Antibody Fv mutants against immunity protein 51

The binder covered a patch of the target built from helix residues, among them R36, Y46 and D47, and from loop residues such as R38, W41, I42, N44 and the stretch from A109 to D112. The patch was rich in charge, with arginines at R36 and R38 and acids at D47 and D112, and it also offered the greasy surfaces of W41, I42, V110 and L111. The target was immunity protein 51 from Methylobacteriaceae; immunity proteins generally protect bacteria from a partner toxin. Every structure and every binding outcome described here was computed, and none was measured.

Target sequence: MAAGPSTDRETYAPFILGRSLLLVDPGLTAKAGIFRRRTGWIGNGYDWQSVATTVLTMRHPDMSGRIAFDSSADMFVARGDPADLIILAGAMRTAYHDDGLLTDVLSRAVLD

The binder was an antibody Fv. Its heavy chain residues carry the prefix H: and its light chain residues the prefix L:, while target residues have no prefix. Numbering runs sequentially along each chain.

Starting design: VH: DVQLQESGPSLVKPSQTLSLTCSVTGDSDSDDARSWIRKFPGNRLEYMGYVNRGGRANYNPSLKSRISITRDTSKNQYYLDLNSVTTEDTATYYCANAGFDYWGQGTLVTVSA VL: DIVLTQSPATLSVTPGNSVSLSCRASQSVSDAVHWYQQKSHESPRLLIKYATELESGIPSRFRGRGRGTRFRLSINSVETEDFGMYFCQQINNRQYTFGGGTKLEIK

A model of the two together, with the target as the first chain:
């Protein structure tokens, strides 16, 4: 059984869902101001990885062991099973476009 | 409001473990990580690593085989252990907040026979 | 690994004149650079956050600029309390690398 194709790249904008879930500039740094409200946060790929970890812990704890991260300063990257990545992509998009939710997620996040 | 204070021995013999404590006073539930930094003779600063609020540490790769950074949340204390020290580890040791806006006063540790 | 190179190593200045200190990163660090002052027998003091943001309580004669690989700290009309060491630090990744420092001394 072939794995289904990924969804349209714009469905999860600014995240790009393919074999991995990605966030790159300009979307990556657009929210830096919210991150930097907390001392020590930058709003780069490492910090979006902390957001993803927190979202998984809060809402999808059964998935958290199945998602691997490969982020850098310039890019957020999550890898995993396609069905899991679809769920994560939706949650991340929701947090991205809701500043109140993003702020709440960040209040629980741990600097990694 | 937040104050950090390093404590521990000022003299350590080669091959021993250097153990320091950072004590934090002031109310800071939002502090995400505590860092250790050292300044060598000659004014070079080296970032050593941190432990975050969840107890996970991240270390300078050059120290990774000999360093341990831990915390005790109930005491609001953070610990540095550096194993197998040599005279090259003589430095002033600082703890700092994640944002590097608060530093301890520093403690000089001399490694000498 | 990211390397930060500060120049000059030593800068002599007469109080009242202005100076500019350089920090160059071996690869892009975006705007993720902090600047510190350290006087003899004191802890480092955060001056500038994120290349350009003045830390609370720091005099406005301090100004930071730069993005990418090239960063500068300017001190307008140097005062006698400004003499000491100045360090840049990249915070773009968790290596948190410091530059080698610039010593600002009286001419």
């Amino acid at each position: 059984m072939a794995a289904g194709p990924s969804t349209d790249r714009e469905t999860y904008a600014p995240f790009i869902l393919g074999r991995s879930l990605l966030l790159v500039d300009p979307g990556l740094t657009a929210k830096a101001g919210i991150f930097r409200r907390r001392t020590g946060w930058i709003g780069n790929g490492y910090d979006w990885q902390s957001v993803a970890t927190t979202v998984l812990t809060m809402r999808h704890p059964d998935m958290s062991g199945r998602i691997a991260f490969d982020s850098s300063a310039d890019m957020f990257v999550a890898r995993g099973d396609p069905a899991d990545l679809i769920i994560l992509a939706g949650a991340m998009r929701t947090a991205y476009h809701d500043d109140g939710l993003l702020t709440d997620v960040l209040s629980r996040a741990v600097l990694d | 409001d937040v104050q950090l204070q390093e404590s521990g021995p000022s003299l350590v013999k080669p091959s021993q473990t250097l153990s320091l404590t950072c004590s934090v006073t002031g109310d800071s539930d939002s502090d995400d990580a505590r860092s250790w930094i050292r300044k060598f003779p000659g004014n070079r600063l080296e970032y050593m690593g941190y432990v975050n609020r969840g107890g996970r540490a991240n270390y300078n790769p050059s120290l990774k085989s000999r360093i341990s950074i831990t915390r005790d949340t109930s005491k609001n204390q953070y610990y540095l252990d550096l194993n197998s020290v040599t005279t090259e580890d003589t430095a002033t040791y600082y703890c700092a907040n994640a944002g590097f806006d608060y530093w301890g006063q520093g403690t000089l540790v001399t490694v000498s026979a | 690994d990211i390397v930060l190179t500060q120049s000059p190593a030593t800068l002599s200045v007469t109080p009242g004149n202005s100076v500019s200190l350089s920090c160059r990163a071996s690869q892009s660090v975006s705007d993720a650079v902090h600047w510190y002052q350290q006087k003899s027998h004191e802890s480092p003091r955060l001056l500038i956050k994120y290349a350009t943001e003045l830390e609370s309580g720091i005099p406005s004669r301090f100004r930071g600029r730069g993005r990418g690989t090239r960063f500068r700290l300017s001190i307008n009309s140097v005062e006698t309390e400004d003499f000491g060491m100045y360090f840049c630090q990249q915070i773009n990744n968790r290596q948190y690398t410091f530059g080698g420092g610039t010593k600002l001394e009286i001419k």

In the starting model, H:D32 paired with R38, H:R56 with D112, L:D31 with R36 and L:R94 with D47, all as salt bridges. H:N52 and H:R53 reached the 109 to 112 loop, and L:Y50, L:I91, L:N92 and L:N93 covered R36, W41, I42, N44 and Y46. Each mutant below was built on the best design so far.

1. The first mutant carried A to V at position H:33, in CDR-H1. In the predictions it looked like neither a better nor a worse binder than the starting design, which stayed the best design so far. H:A33 had only grazed L111, and H:V33 packed against it. Elsewhere, L:R94 gave up its salt bridge with D47 and its packing on L111, gaining a hydrogen bond to the backbone of D112. The extra greasy contact was perhaps offset by those losses.

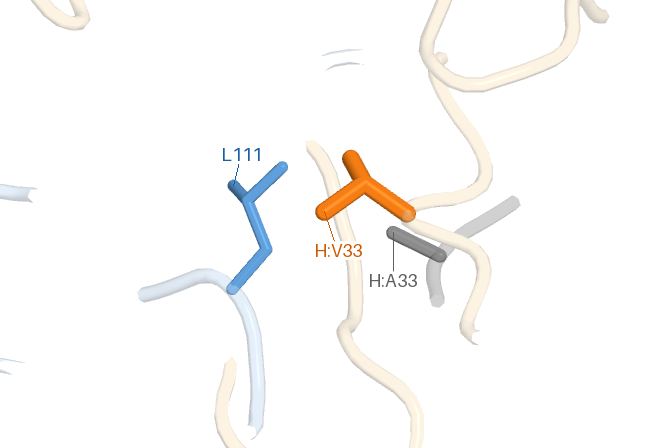
Close-up of A to V at position H:33, with the old side chain in gray, the new one in orange and the target's L111 in blue. Throughout, dashed lines are the polar contacts of just the one model drawn; a bond that most other predictions lack is treated as absent in the text.

2. The next substitution was Y to D at position H:50, in CDR-H2. For binding to the target, it was predicted to be strongly detrimental, and it was not kept. H:Y50 had made only slight contact with D112. The mutant's pose was too uncertain for its new contacts to be read. A likely reason for the loss is that a second acid was brought close to D112, where like charges repel.

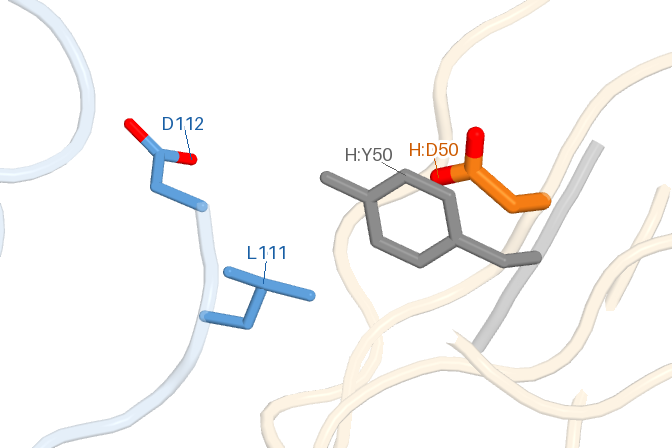
Close-up of Y to D at position H:50, with the target's L111 and D112.

3. This mutant had D to T at position L:31, in CDR-L1. Compared with the best design so far, it was predicted to produce much looser binding, and the substitution was dropped. L:D31 had formed a salt bridge with R36. Threonine has no charge with which to replace it, which probably accounts for much of the loss, although the mutant's own placement was not modelled reliably.

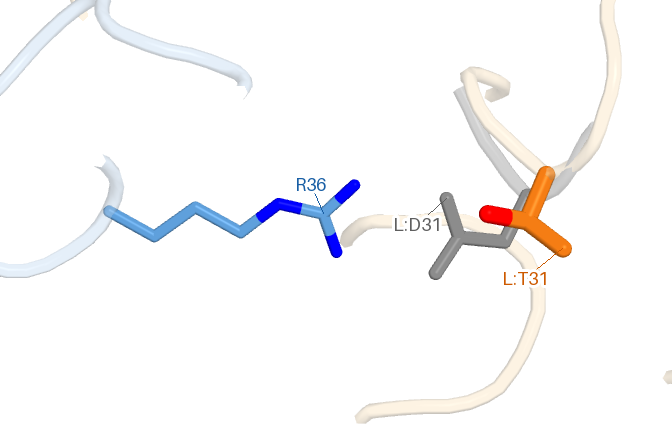
Close-up of D to T at position L:31, with the target's R36.

4. Here the substitution was D to Y at position H:101, in CDR-H3. By the model's reckoning, the mutant was a weaker binder than the best design so far, which remained unchanged. H:D101 had been at the edge of the interface, lightly touching T39, and H:Y101 held no lasting contact with the target. So little contact was lost that the contacts do not explain the result; the much larger side chain may have been hard to accommodate.

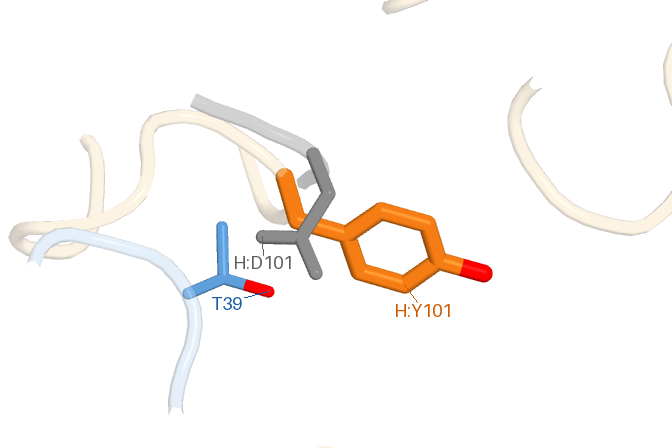
Close-up of D to Y at position H:101, with the target's T39.

5. The fifth mutant carried N to H at position H:52, in CDR-H2. Scored against the target, it showed a large predicted loss in affinity, and asparagine was retained. H:N52 had packed on V110, hydrogen-bonded to the backbone of L111 and hydrogen-bonded to D112. No trustworthy arrangement emerged for H:H52. The bulkier histidine ring probably could not take over the compact polar role of asparagine.

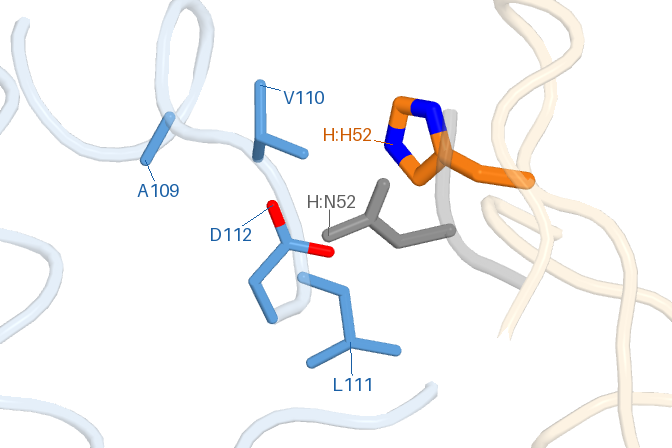
Close-up of N to H at position H:52, with the target's A109, V110, L111 and D112.

6. Position H:101 was changed again, this time from D to S. The mutant looked, by prediction, like neither a better nor a worse binder than the best design so far, which was left as it was. The slight touch of H:D101 on T39 disappeared, and H:S101 made no stable contact in its place. Serine is small, so it probably cost little at a position that had contributed little contact.

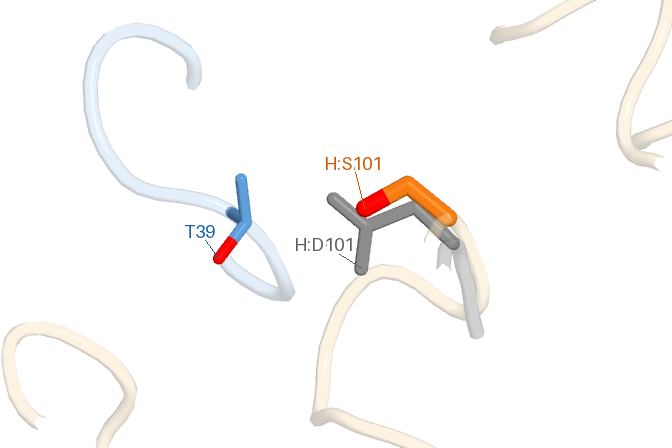
Close-up of D to S at position H:101, with the target's T39.

7. The next substitution was A to R at position H:98, in CDR-H3. For binding to the target, it was predicted to be beneficial, and this mutant became the best design so far. H:A98 had only brushed T39, G40 and L111. H:R98 formed a salt bridge with D47, hydrogen-bonded to the backbone of G40 and packed on G40, W41 and L111. L:R94 lost its own contacts with D47 and L111. The gain probably came from a long, positive side chain that could reach an acid and pack along the way.

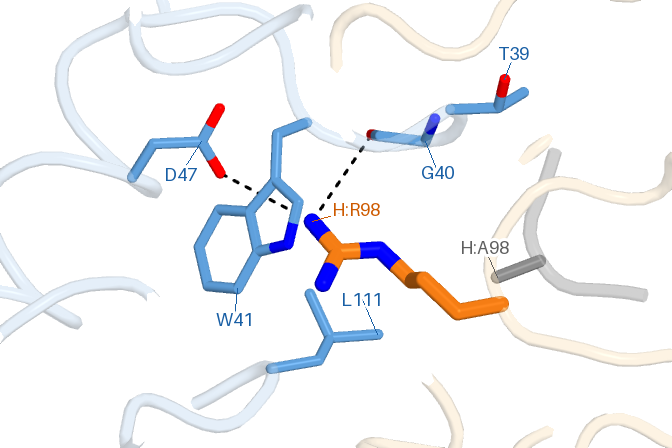
Close-up of A to R at position H:98, with the target's T39, G40, W41, D47 and L111.

8. This mutant had R to K at position H:56, in CDR-H2. Compared with the best design so far, it was predicted to produce equivalent binding, and arginine stayed in place. H:R56 had formed a salt bridge with D112, and H:K56 formed the same one. Keeping the positive charge likely kept the binding level.

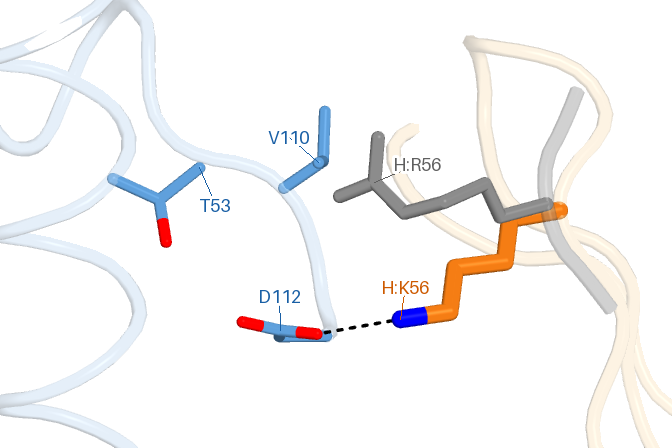
Close-up of R to K at position H:56, with the target's T53, V110 and D112.

9. The substitution was Y to Q at position L:50, in CDR-L2. By the model's reckoning, the mutant was a weaker binder than the best design so far, and it was not carried forward. L:Y50 had packed on R36 and hydrogen-bonded to the backbone of G40 and W41. L:Q50 packed on I42 instead. Glutamine lacks the broad aromatic face of tyrosine, and the lost contacts probably outweighed the new one.

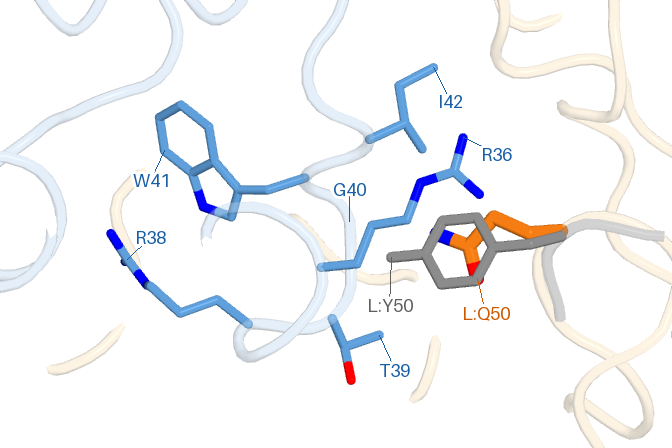
Close-up of Y to Q at position L:50, with the target's R36, R38, T39, G40, W41 and I42.

10. Two substitutions came together, R to S at position H:56 and R to N at position H:98. Scored against the target, the double mutant showed a predicted loss in affinity, so both arginines were kept. H:R56 had paired with D112, and H:S56 made no lasting contact. H:R98 had paired with D47 and packed on G40, W41 and L111, whereas H:N98 only skimmed that surface. L:R94 regained its salt bridge with D47, evidently without making up the difference. Two positive charges were lost at once, and the result cannot be divided between them.

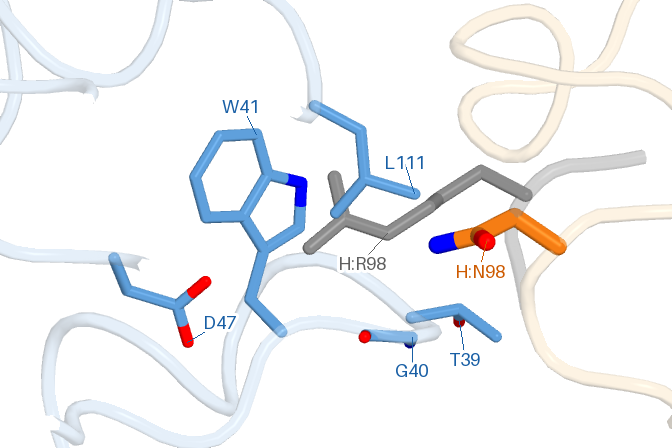
Close-up of R to N at position H:98, with the target's T39, G40, W41, D47 and L111.

11. Position H:98 was then changed alone, from R to L. The mutant looked, by prediction, like a worse binder than the best design so far, and arginine remained. H:L98 still packed on L111, but the salt bridge with D47, the hydrogen bond to the backbone of G40 and the packing on G40 and W41 were gone. Leucine can supply greasy contact but no charge, which probably explains the loss.

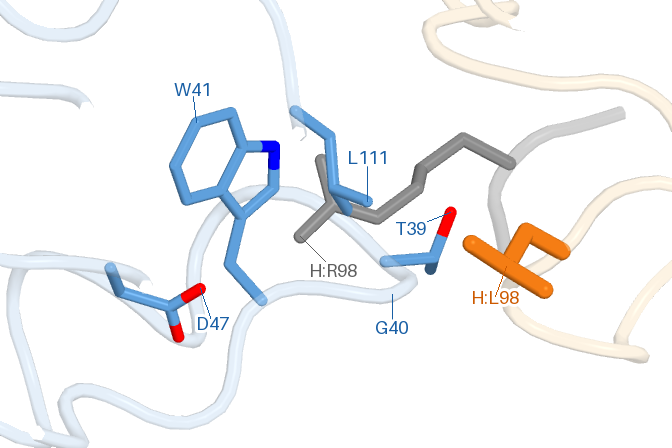
Close-up of R to L at position H:98, with the target's T39, G40, W41, D47 and L111.

12. This double mutant combined Y to L at position L:50 with N to W at position L:92, in CDR-L3. For binding to the target, the pair was predicted to be beneficial, and both substitutions entered the best design so far. L:L50 still packed on R36 but lost the hydrogen bonds to the backbone of G40 and W41. The backbone of L:N92 had hydrogen-bonded to N44; L:W92 kept that bond, packed on I42, N44 and A73, and added a hydrogen bond to D74. The large aromatic side chain plausibly helped, but the two effects were not separated.

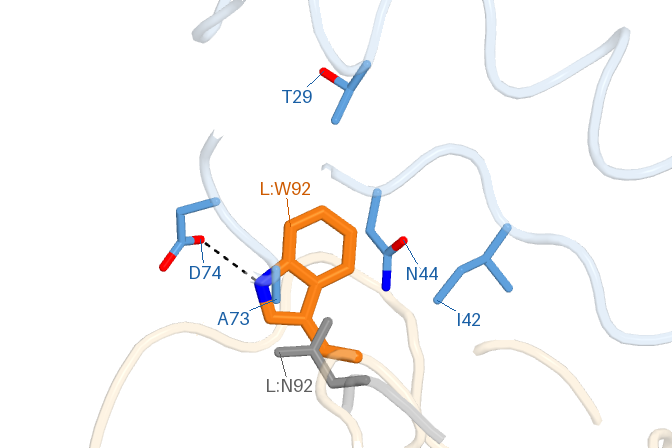
Close-up of N to W at position L:92, with the target's T29, I42, N44, A73 and D74.

13. Another pair followed, R to Y at position H:53 and R to A at position H:98. Compared with the best design so far, it was predicted to produce equivalent binding, and neither substitution was adopted. H:R53 had hydrogen-bonded to the backbone of A109 and packed on V110, despite lying near the like-charged R38; H:Y53 only grazed V110. H:A98 lost the salt bridge with D47 and kept faint touches on G40 and L111. L:R94 gained a salt bridge with D112, which may have compensated in part, but the contacts do not fully explain so even a result.

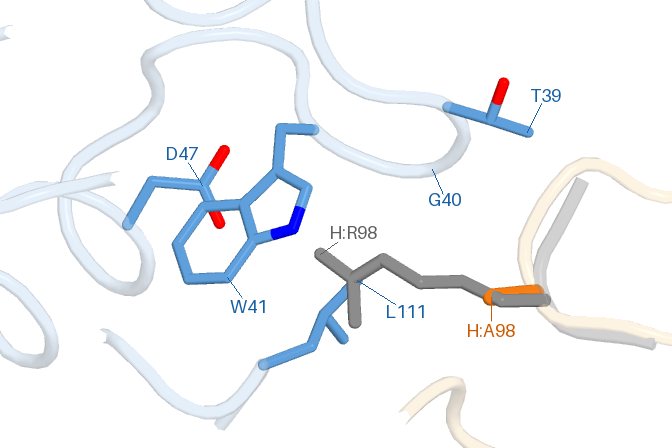
Close-up of R to A at position H:98, with the target's T39, G40, W41, D47 and L111.

14. The substitution was S to K at position L:30, in CDR-L1. By the model's reckoning, the mutant was a stronger binder than the best design so far, and it took that place. L:S30 had made no stable contact with the target, while L:K30 formed a salt bridge with D25. L:W92 also came to pack on L28. The new pairing of opposite charges is the likeliest reason for the gain.

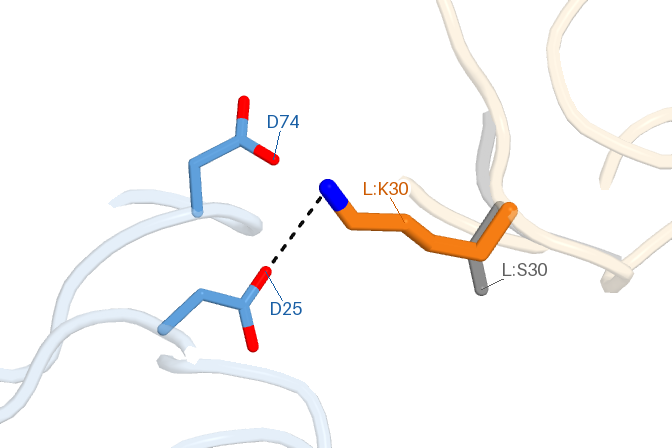
Close-up of S to K at position L:30, with the target's D25 and D74.

15. The last mutant carried R to Q at position H:56. Scored against the target, it showed no predicted change in affinity, and arginine was kept. The salt bridge with D112 shrank to a slight touch, while H:Y50 gained packing on D112. That new packing may have offset the lost charge pairing.

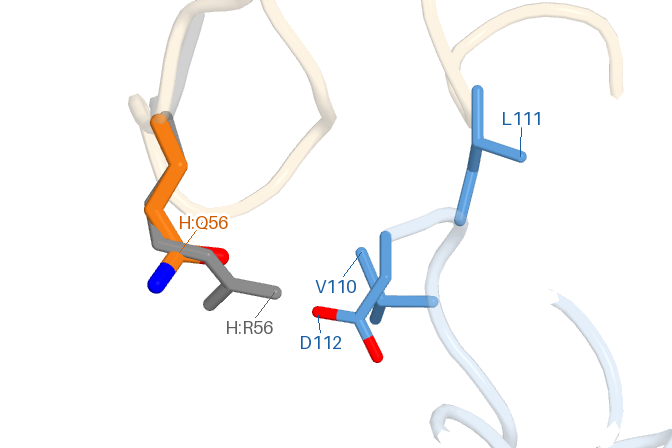
Close-up of R to Q at position H:56, with the target's V110, L111 and D112.

The best design overall was therefore the mutant from trial 14, carrying H:R98, L:L50, L:W92 and L:K30. It was predicted to bind far better than the starting design.

Final design: VH: DVQLQESGPSLVKPSQTLSLTCSVTGDSDSDDARSWIRKFPGNRLEYMGYVNRGGRANYNPSLKSRISITRDTSKNQYYLDLNSVTTEDTATYYCANRGFDYWGQGTLVTVSA VL: DIVLTQSPATLSVTPGNSVSLSCRASQSVKDAVHWYQQKSHESPRLLIKLATELESGIPSRFRGRGRGTRFRLSINSVETEDFGMYFCQQIWNRQYTFGGGTKLEIK

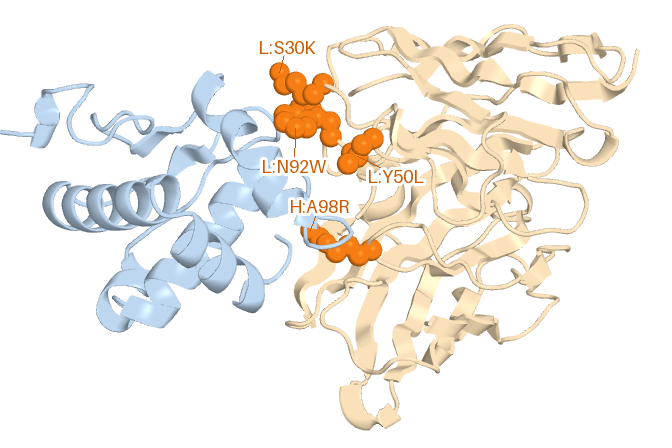
The whole final complex, with the target in pale blue, the binder in pale orange and the side chains that differ from the start shown as orange spheres.

Taken together, the predictions favored a binder that answered this target's charges with opposite ones. On the light chain, position 31 called for an acid to face R36, and position 30 gained from a lysine facing D25. Position H:98 favored a long, positive side chain that could reach D47 and pack on G40, W41 and L111; leucine there was worse, although alanine cost nothing overall when it arrived together with H:Y53 in a later design. Position H:52 favored a compact polar asparagine against the loop from V110 to D112. At L:92, a large aromatic appeared to suit the surface around I42, N44, A73 and D74, and at L:50 packing on R36 seemed worth keeping, but tryptophan and leucine were tested only as a pair. Position H:56 was tolerant, accepting lysine or glutamine, while serine was tried only alongside another change. The predictions advised against an acid at H:50, close to D112, and against a bulky tyrosine at H:101, where a small serine was harmless.